Designing a minibinder against an Xre-like antitoxin protein

The target was an antitoxin Xre-like helix-turn-helix domain-containing protein from Burkholderiaceae, or possibly one domain of it. The binding site lay mostly on helices, where aromatic and aliphatic side chains were bordered by charged ones.

Target sequence: MLLVSPEQIAAVMALPRVPHSVAELDAQVRDGLPKSALREGVEHATRSAEERRALLARIVPEATFKRRRDKLSPDESEKTERLARIVATARYVWDDEGDAREFLNTMHPLLEGRTP

Starting minibinder, 80 residues: MKISFSDFSLEKNRKIFRRVALQIQDELLNAPDPEEMMEAVLEKLKELNIPIDGDEDTIKWMKEFLEKFIKLIEMISELN

This is the structural model for those sequences.
């Protein structure tokens, strides 16, 4: 059971086309999310530029990210959506964006040691 | 000391409970179930001289919050 809607997940990534179903969100992920979705996702999960760059690098190497013109790969898009889903869920659980950010940043060992 | 149960006090109790849960999240991650998680938060509140009076609505809210916390942790674990 999902705790959050596709719209809430998309809002974390500031997606230009708002999905209104899980299927629509999945289709956008398969097609490749915009590189800005990853930038937005890591921004909401971290408290500093250094932490943001570190988390981003765990999803896609910095050199590869810089070479992207517009869209992430399907694999990178899947990881980005998973991050956005966690951010959206944390916001729902904590009912405060600041508290959600603090929780996610404290979970730093899981993000560094357990990403694929 | 006990916290008043007016509508304002209930929202303030919710925020306090969430903040303490955040502070001791490592302990919550090691707890086997939501009831032990709740005991850990309440004990921490008692240490801080901020006990929460346990009417039925407050306890229900606390259990619902901790269940959501568990689902969030499960989601994070699935990324690995």
């Amino acid at each position: 059971m999902l705790l959050v809607s596709p719209e809430q997940i998309a809002a974390v990534m500031a997606l230009p086309r708002v999905p209104h179903s899980v299927a629509e969100l999945d289709a956008q992920v398969r097609d490749g999310l915009p590189k800005s979705a990853l930038r937005e996702g890591v921004e909401h999960a971290t408290r500093s530029a250094e932490e943001r760059r570190a988390l981003l690098a765990r999803i896609v190497p910095e050199a590869t990210f810089k070479r992207r013109r517009d869209k992430l790969s399907p694999d990178e898009s899947e990881k980005t959506e998973r991050l956005a889903r966690i951010v959206a869920t944390a916001r729902y659980v904590w009912d405060d964006e600041g508290d959600a950010r603090e929780f996610l940043n404290t979970m730093h060992p899981l993000l560094e040691g357990r990403t694929p | 000391m006990k916290i008043s149960f007016s509508d304002f006090s209930l929202e303030k109790n919710r925020k306090i409970f969430r903040r303490v849960a955040l502070q001791i999240q490592d302990e919550l991650l090691n707890a086997p179930d939501p009831e032990e998680m709740m005991e850990a938060v309440l004990e921490k509140l008692k240490e801080l001289n901020i006990p929460i009076d346990g009417d039925e609505d407050t306890i229900k809210w606390m259990k619902e919050f901790l269940e959501k916390f568990i689902k969030l942790i499960e989601m994070i674990s699935e990324l690995n």

All structures were computed, and every effect on binding was judged from a prediction model's rating of the interface, with nothing measured.

At the start, binder helix 1 lay against the target from W94 to M107, while helix 3 ran along target I86, T89 and V93. Both reached the target's W94 and F103. Each candidate was made from the baseline, meaning the best design so far, and compared with it. Substituted residues always belonged to the binder, and the partners they touched to the target.

The first candidate combined R19K, L22V and F65L. In helix 1, R19 had formed salt bridges with target D99 and E102, and L22 had nestled among those two, W94 and F103. In helix 3, F65 had covered target V93 and W94. The candidate ranked far lower, and the binder could not be placed with confidence. Shrinking two hydrophobic side chains around W94 may have loosened the interface, though lysine could also have been a poor stand-in for arginine.

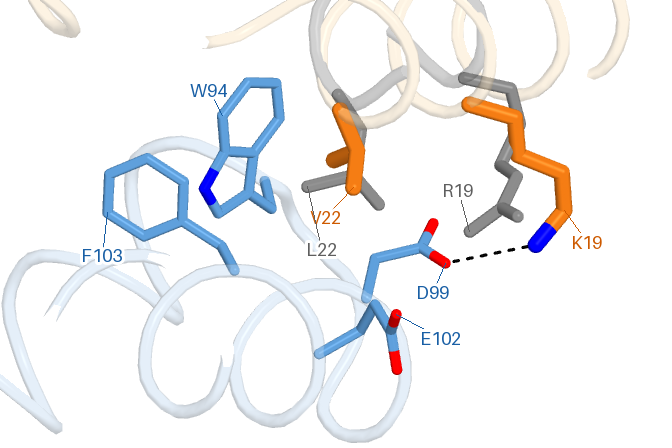
Binder substitutions L22V and R19K, with old side chains in gray, new ones in orange, and target W94, D99, E102 and F103 in blue. In every panel, a dashed line is a polar contact in that particular model; the text counts only contacts that most of the models share.

Next came Q25S in helix 1 and K71V in helix 3. Q25 had rested against target F103 and T106, and K71 against L3. The modelled interface improved, and this became the baseline. S25 kept only F103, V71 stayed on L3, and binder K68 shifted from target V93 to L3. Valine plausibly suited a leucine neighbour better than a charged lysine did, but neither substitution was tested alone.

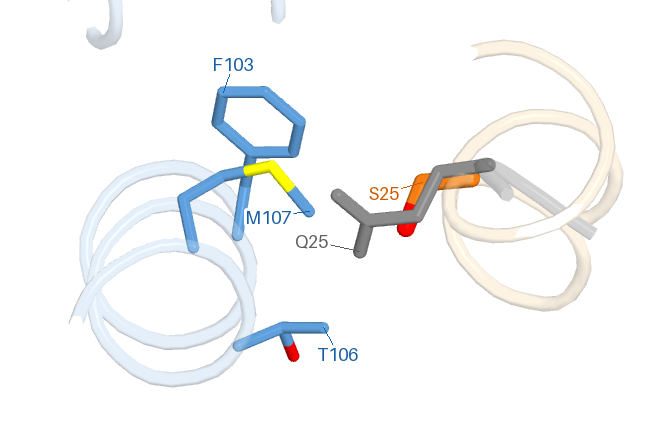
Q25S beside target F103, T106 and M107.

R19E and L22F were then tried together. In this baseline R19 only grazed target D99, while L22 still sat among W94, D99, E102 and F103. The pair was predicted to impair binding severely. E19 found no stable partner, F22 lay on F103, T106 and M107, and binder R18 and A21 lost, respectively, a hydrogen bond and a packing contact with target W94. Helix 1 had probably been displaced, whether by the larger ring or by an acid facing an acidic patch.

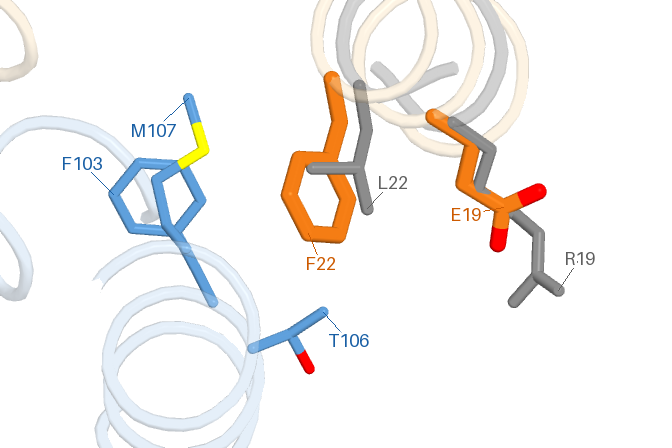
L22F and R19E with target F103, T106 and M107, the old binder superimposed on the new pose.

Another candidate carried R18E, K68Q and I76V. In helix 1, R18 had lain on target W94, hydrogen-bonded to its backbone and paired with D95. In helix 3, K68 had touched L3 and Y92, and I76 had touched I86 and F103. This one ranked far below the baseline, with no reliable bound arrangement. Reversing the charge beside D95 was a likely cost, as was trimming a hydrophobic contact at position 76.

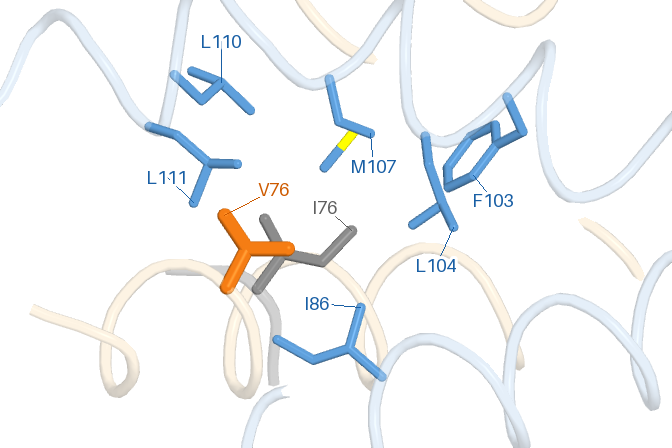
I76V among target I86, F103, L104, M107, L110 and L111.

A21I, L22Y and L72E followed. A21 had faced target W94, with L22 beside it reaching both W94 and F103, while L72 in helix 3 had fitted against T89, A90, V93 and F103. The modelled interface deteriorated sharply, leaving the binder's position uncertain. Burying a carboxylate among largely nonpolar groups is costly, which made L72E a natural suspect, although the two bulkier residues in helix 1 could also have crowded W94.

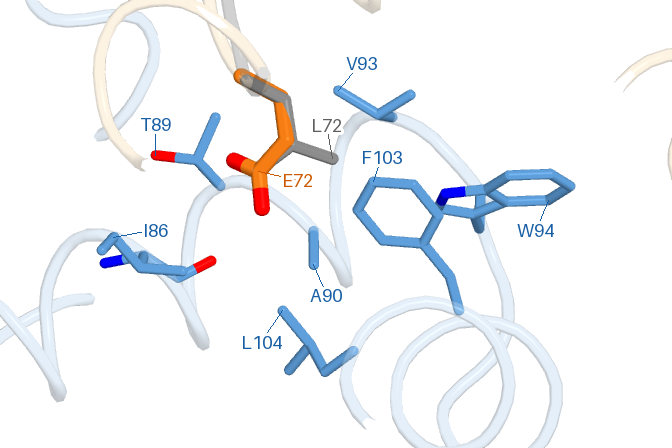
L72E with surrounding target residues, including T89, A90, V93 and F103.

The next pair was F65L and N80Y. F65 had spanned target V93 and W94, and N80, at the binder's tip, had hydrogen-bonded to R58. Predicted binding was greatly impaired. Y80 lay against R58, H108 and E112 and hydrogen-bonded to H108, but L65 no longer reached W94. Binder S25 and V71 also lost their contacts, while L29 gained target L110 and L111. New contacts at the edge apparently could not make up for those lost nearer the centre.

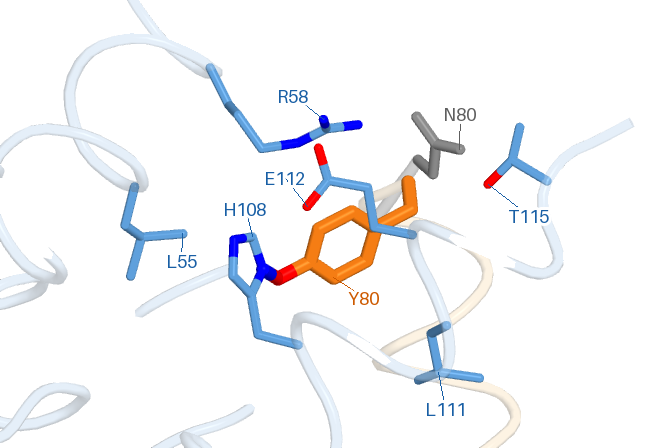
N80Y near target R58, H108 and E112.

E11P, F65R and I76K were made together. E11 in helix 1 had sat near the similarly charged target D95, F65 on V93 and W94, and I76 on I86 and F103. The candidate ranked much lower and gave no trustworthy pose. Any relief of repulsion was presumably outweighed by putting two positive charges on hydrophobic surfaces, or by proline disturbing the helix.

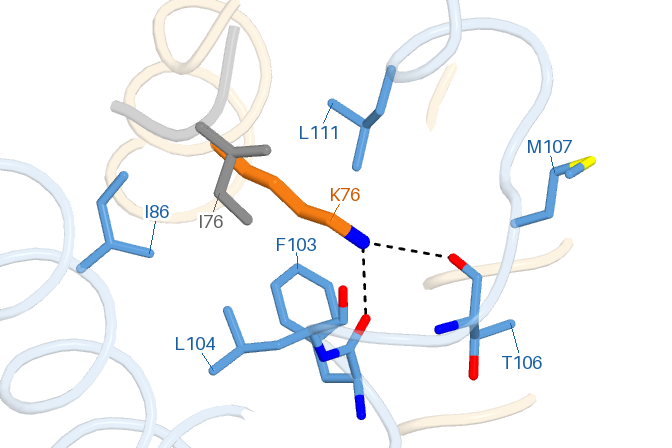
I76K with nearby target residues, including I86, F103, M107 and L111.

Then came R19Y, L29F and E78Y. R19 had brushed target D99, L29 in helix 1 had leaned on M107, and E78 in helix 3 had only just reached R82. This candidate ranked lower. F29 still met M107, and neither tyrosine made a lasting contact. The three rings thus found no new partners, but the contacts did not clearly explain the decline.

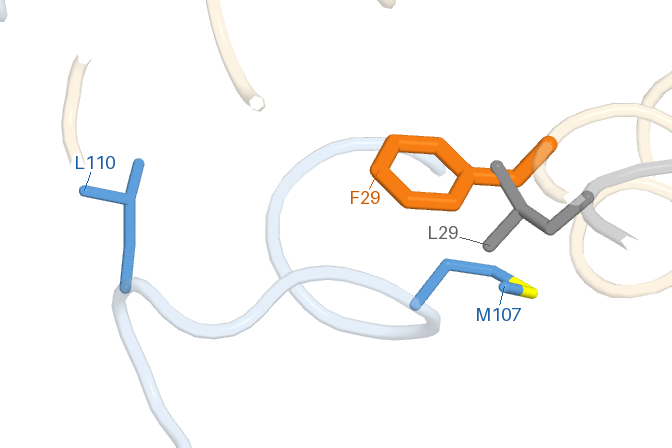
L29F beside target M107 and L110.

F69D was paired with L79M. F69 in helix 3 had bridged target W94 and F103, and L79, in the terminal loop, had touched I86. The modelled interface deteriorated badly. D69 hydrogen-bonded to W94 and still met F103, and M79 added L83, but binder S25 lost target F103 and binder L72 lost V93. A hydrogen bond was probably poor compensation for replacing a ring with a charge between two aromatic residues, although the methionine's share was unknown.

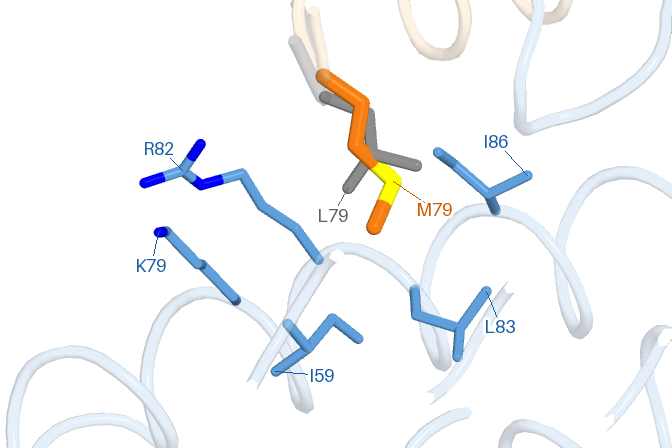
L79M among target I59, K79, R82, L83 and I86.

The following candidate contained L29V, K60S and M75Q. L29 had touched target M107. In helix 3, K60 had no regular partner, and M75 had lain across R85, I86 and T89. The set was predicted to improve binding, and all three substitutions joined the baseline. V29 kept M107, S60 stayed out of the interface, and Q75 gave up I86 but held R85 and T89, now with a hydrogen bond to T89. An amide may have suited that partly polar rim, though the gain belonged to the trio.

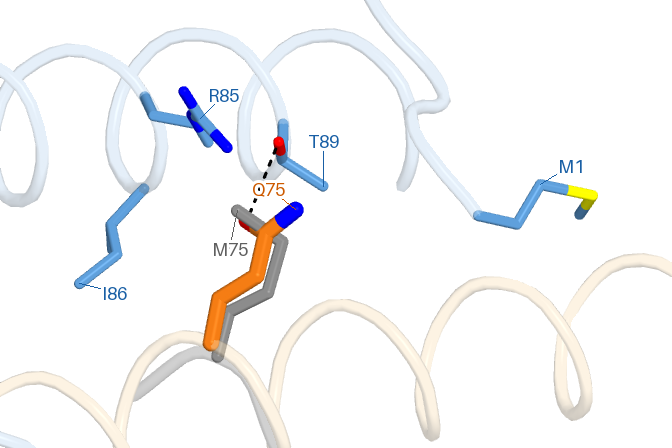
M75Q beside target M1, R85, I86 and T89.

R19Y, V71W and L72F were tried on that design. Here R19 had again formed salt bridges with target D99 and E102, V71 had touched L3, and L72 had sat against T89, A90, V93 and F103. The result ranked far lower, and no dependable complex emerged. The space around position 72 may have been too tight for a ring, with the bulky tryptophan and the removal of the positive charge as other possible costs.

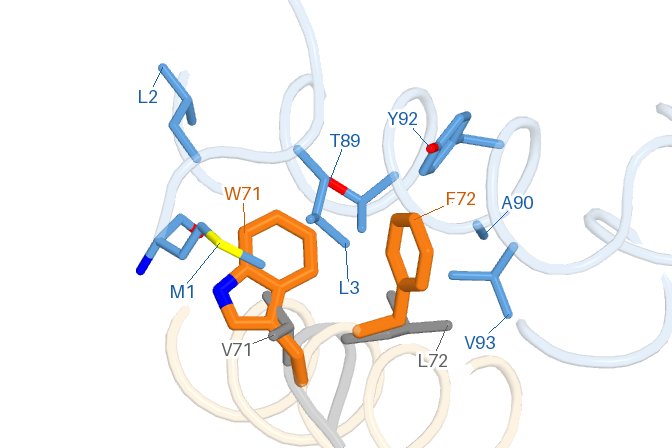
L72F and V71W near target L3, T89, A90, Y92 and V93, the variant superimposed on the earlier design's pose.

V71K and I76V came next, the first restoring the original lysine. V71 had contacted target L3, and I76 had contacted I86, F103 and L111. A large impairment of binding was predicted. K71 still met L3, while V76 kept I86 and L111 but fell short of F103. Removing a single methylene group there may have mattered considerably, although the returning lysine could also have undone part of the earlier gain.

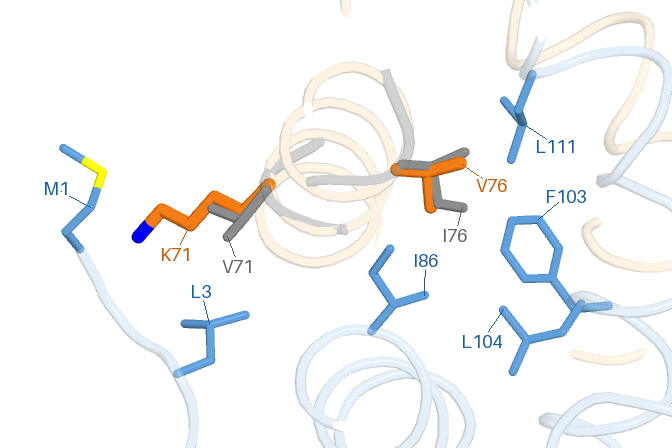
I76V and V71K with target residues including L3, I86, F103 and L111.

Another set comprised A21F, S25D and I73W. A21 had touched target W94, while S25 and I73 had approached F103 from helices 1 and 3. The modelled interface deteriorated. F21 stayed on W94, and W73 kept F103 and added P109, but D25 had no consistent partner and binder L22 lost target E102. Aspartate was probably ill suited to a spot near both F103 and the acidic E102, and the large rings may have shifted the fit.

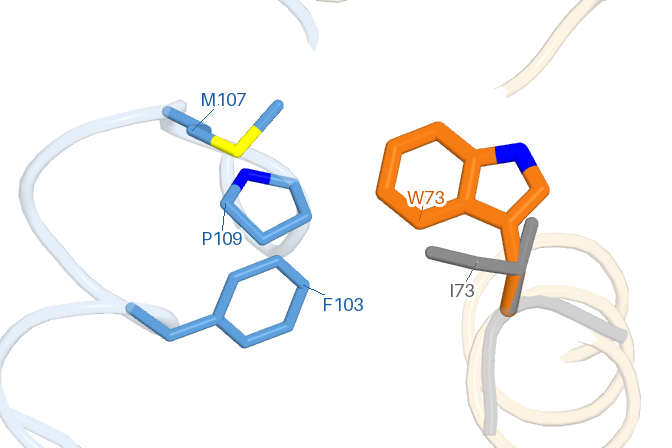
I73W beside target F103, M107 and P109.

R18Q, K68Q and L72Y were then combined. R18 had held target W94 through packing and a backbone hydrogen bond, K68 had touched L3 and Y92, and L72 had occupied its place by A90, V93 and F103. The candidate ranked far lower, without a credible placement on the target. Like the earlier phenylalanine, tyrosine may have overfilled position 72, though losing the arginine at W94 was also a plausible cause.

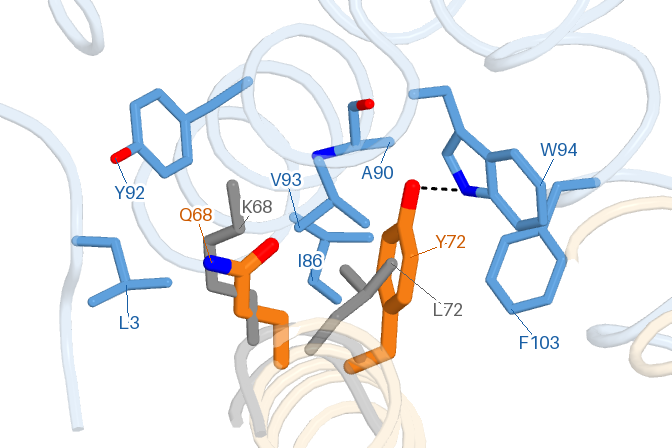
L72Y and K68Q with target residues including L3, A90, Y92, V93 and F103.

The next substitutions were P34V, T58M and L79F. Neither P34 in helix 2 nor T58 in helix 3 had steadily engaged the target, while L79 had touched R82 and I86. This candidate ranked higher and became the baseline. V34 and M58 remained outside the interface, but F79 kept both partners and added target L55, I59, L83 and L111. The ring seemed to fill a hydrophobic pocket that leucine had only partly entered, although indirect effects of the other two changes could not be excluded.

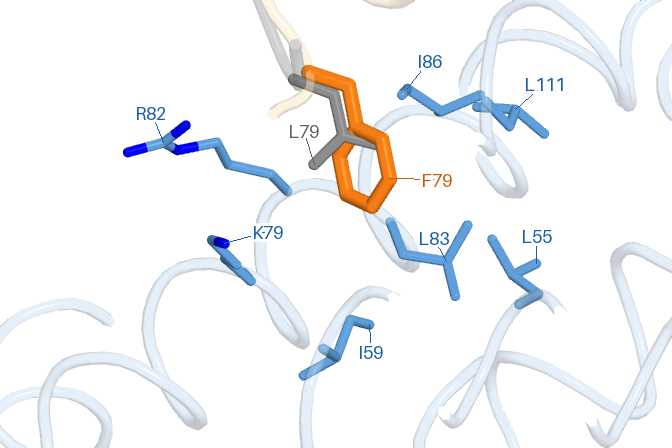
L79F among target residues including L55, I59, R82, L83, I86 and L111.

S25L and F79Y followed. S25 had touched target F103, and F79 had sat in the pocket just described. Predicted binding was essentially unchanged, so the baseline was kept. L25 reached W94, F103 and T106. Y79 hydrogen-bonded to the backbone of the target's K79 and retained R82, L83 and I86, but lost L55, I59 and L111. The gains and losses may have cancelled, or each substitution may simply have been neutral.

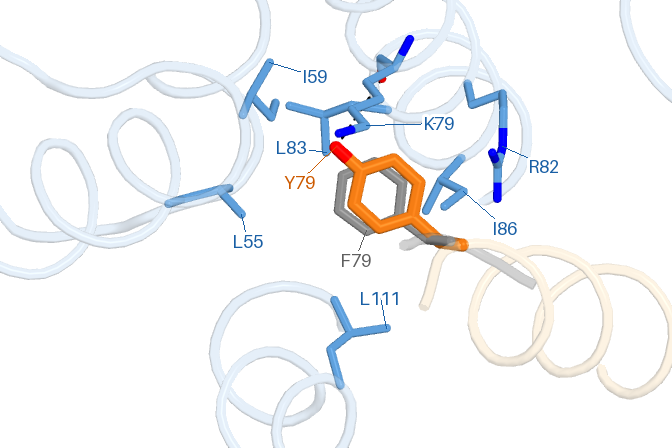
Binder F79Y with target L55, I59, K79, R82, L83, I86 and L111.

A21E, F65L and E78M made up another candidate. A21 had faced target W94, F65 had covered V93 and W94, and E78 had skimmed R82. The modelled interface deteriorated greatly. E21 still met W94 and M78 hardly reached R82, while L65 again lost W94 and binder F79 lost target L111. The tryptophan had lost an aromatic neighbour and gained a charged one, and either change could have been responsible.

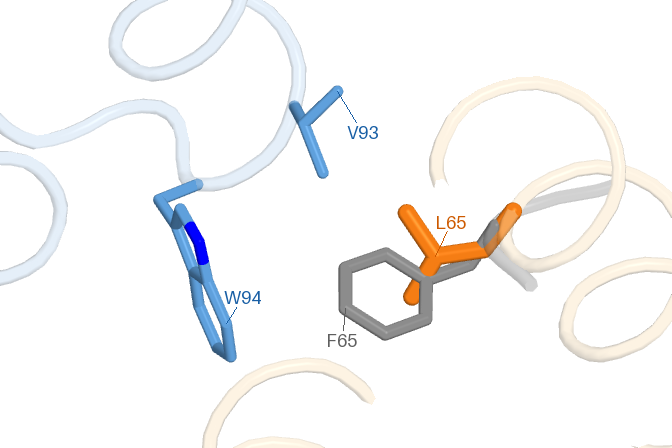
F65L beside target V93 and W94.

The best design overall therefore carried Q25S, L29V, P34V, T58M, K60S, K71V, M75Q and L79F. It ranked far higher than the starting design, and its interface was predicted with confidence.

Final sequence: MKISFSDFSLEKNRKIFRRVALQISDELVNAPDVEEMMEAVLEKLKELNIPIDGDEDMISWMKEFLEKFIVLIEQISEFN

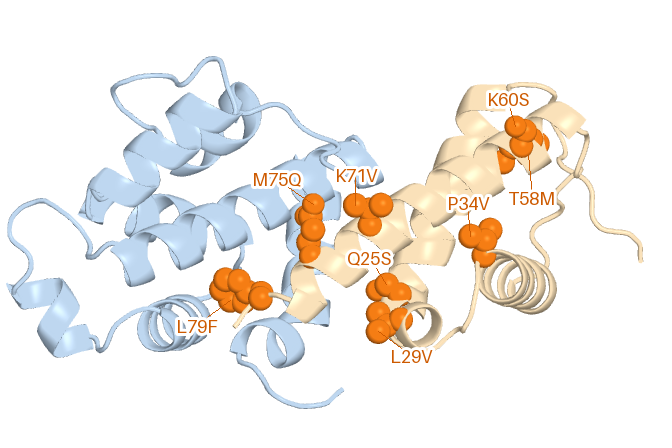
The whole final complex, with the target in pale blue, the binder in pale orange and side chains that differ from the start as orange spheres.

The predictions favored a binder that surrounded target W94 and F103 with closely fitted hydrophobic side chains: leucine at 22 and 72, phenylalanine at 65 and 69, and isoleucine at 73 and 76. Beside this core, the best design kept a small A21 and the long R18 against target W94, with R19 facing the acidic D99 and E102. Toward the edges, the favored combinations placed valine at 71 against target L3, valine at 29 against M107, glutamine at 75 to hydrogen-bond with T89, and an aromatic ring at 79 by L83 and I86. Position 25 accommodated serine or leucine.

Because substitutions always came in groups, these preferences remained inferences. Still, the predictions consistently went against candidates that put charges into the core, placed acids on the contact face of helix 1, shortened F65 or I76, or set rings at 22 or 72. They favored keeping the centre intact and matching the chemistry of the rim around it.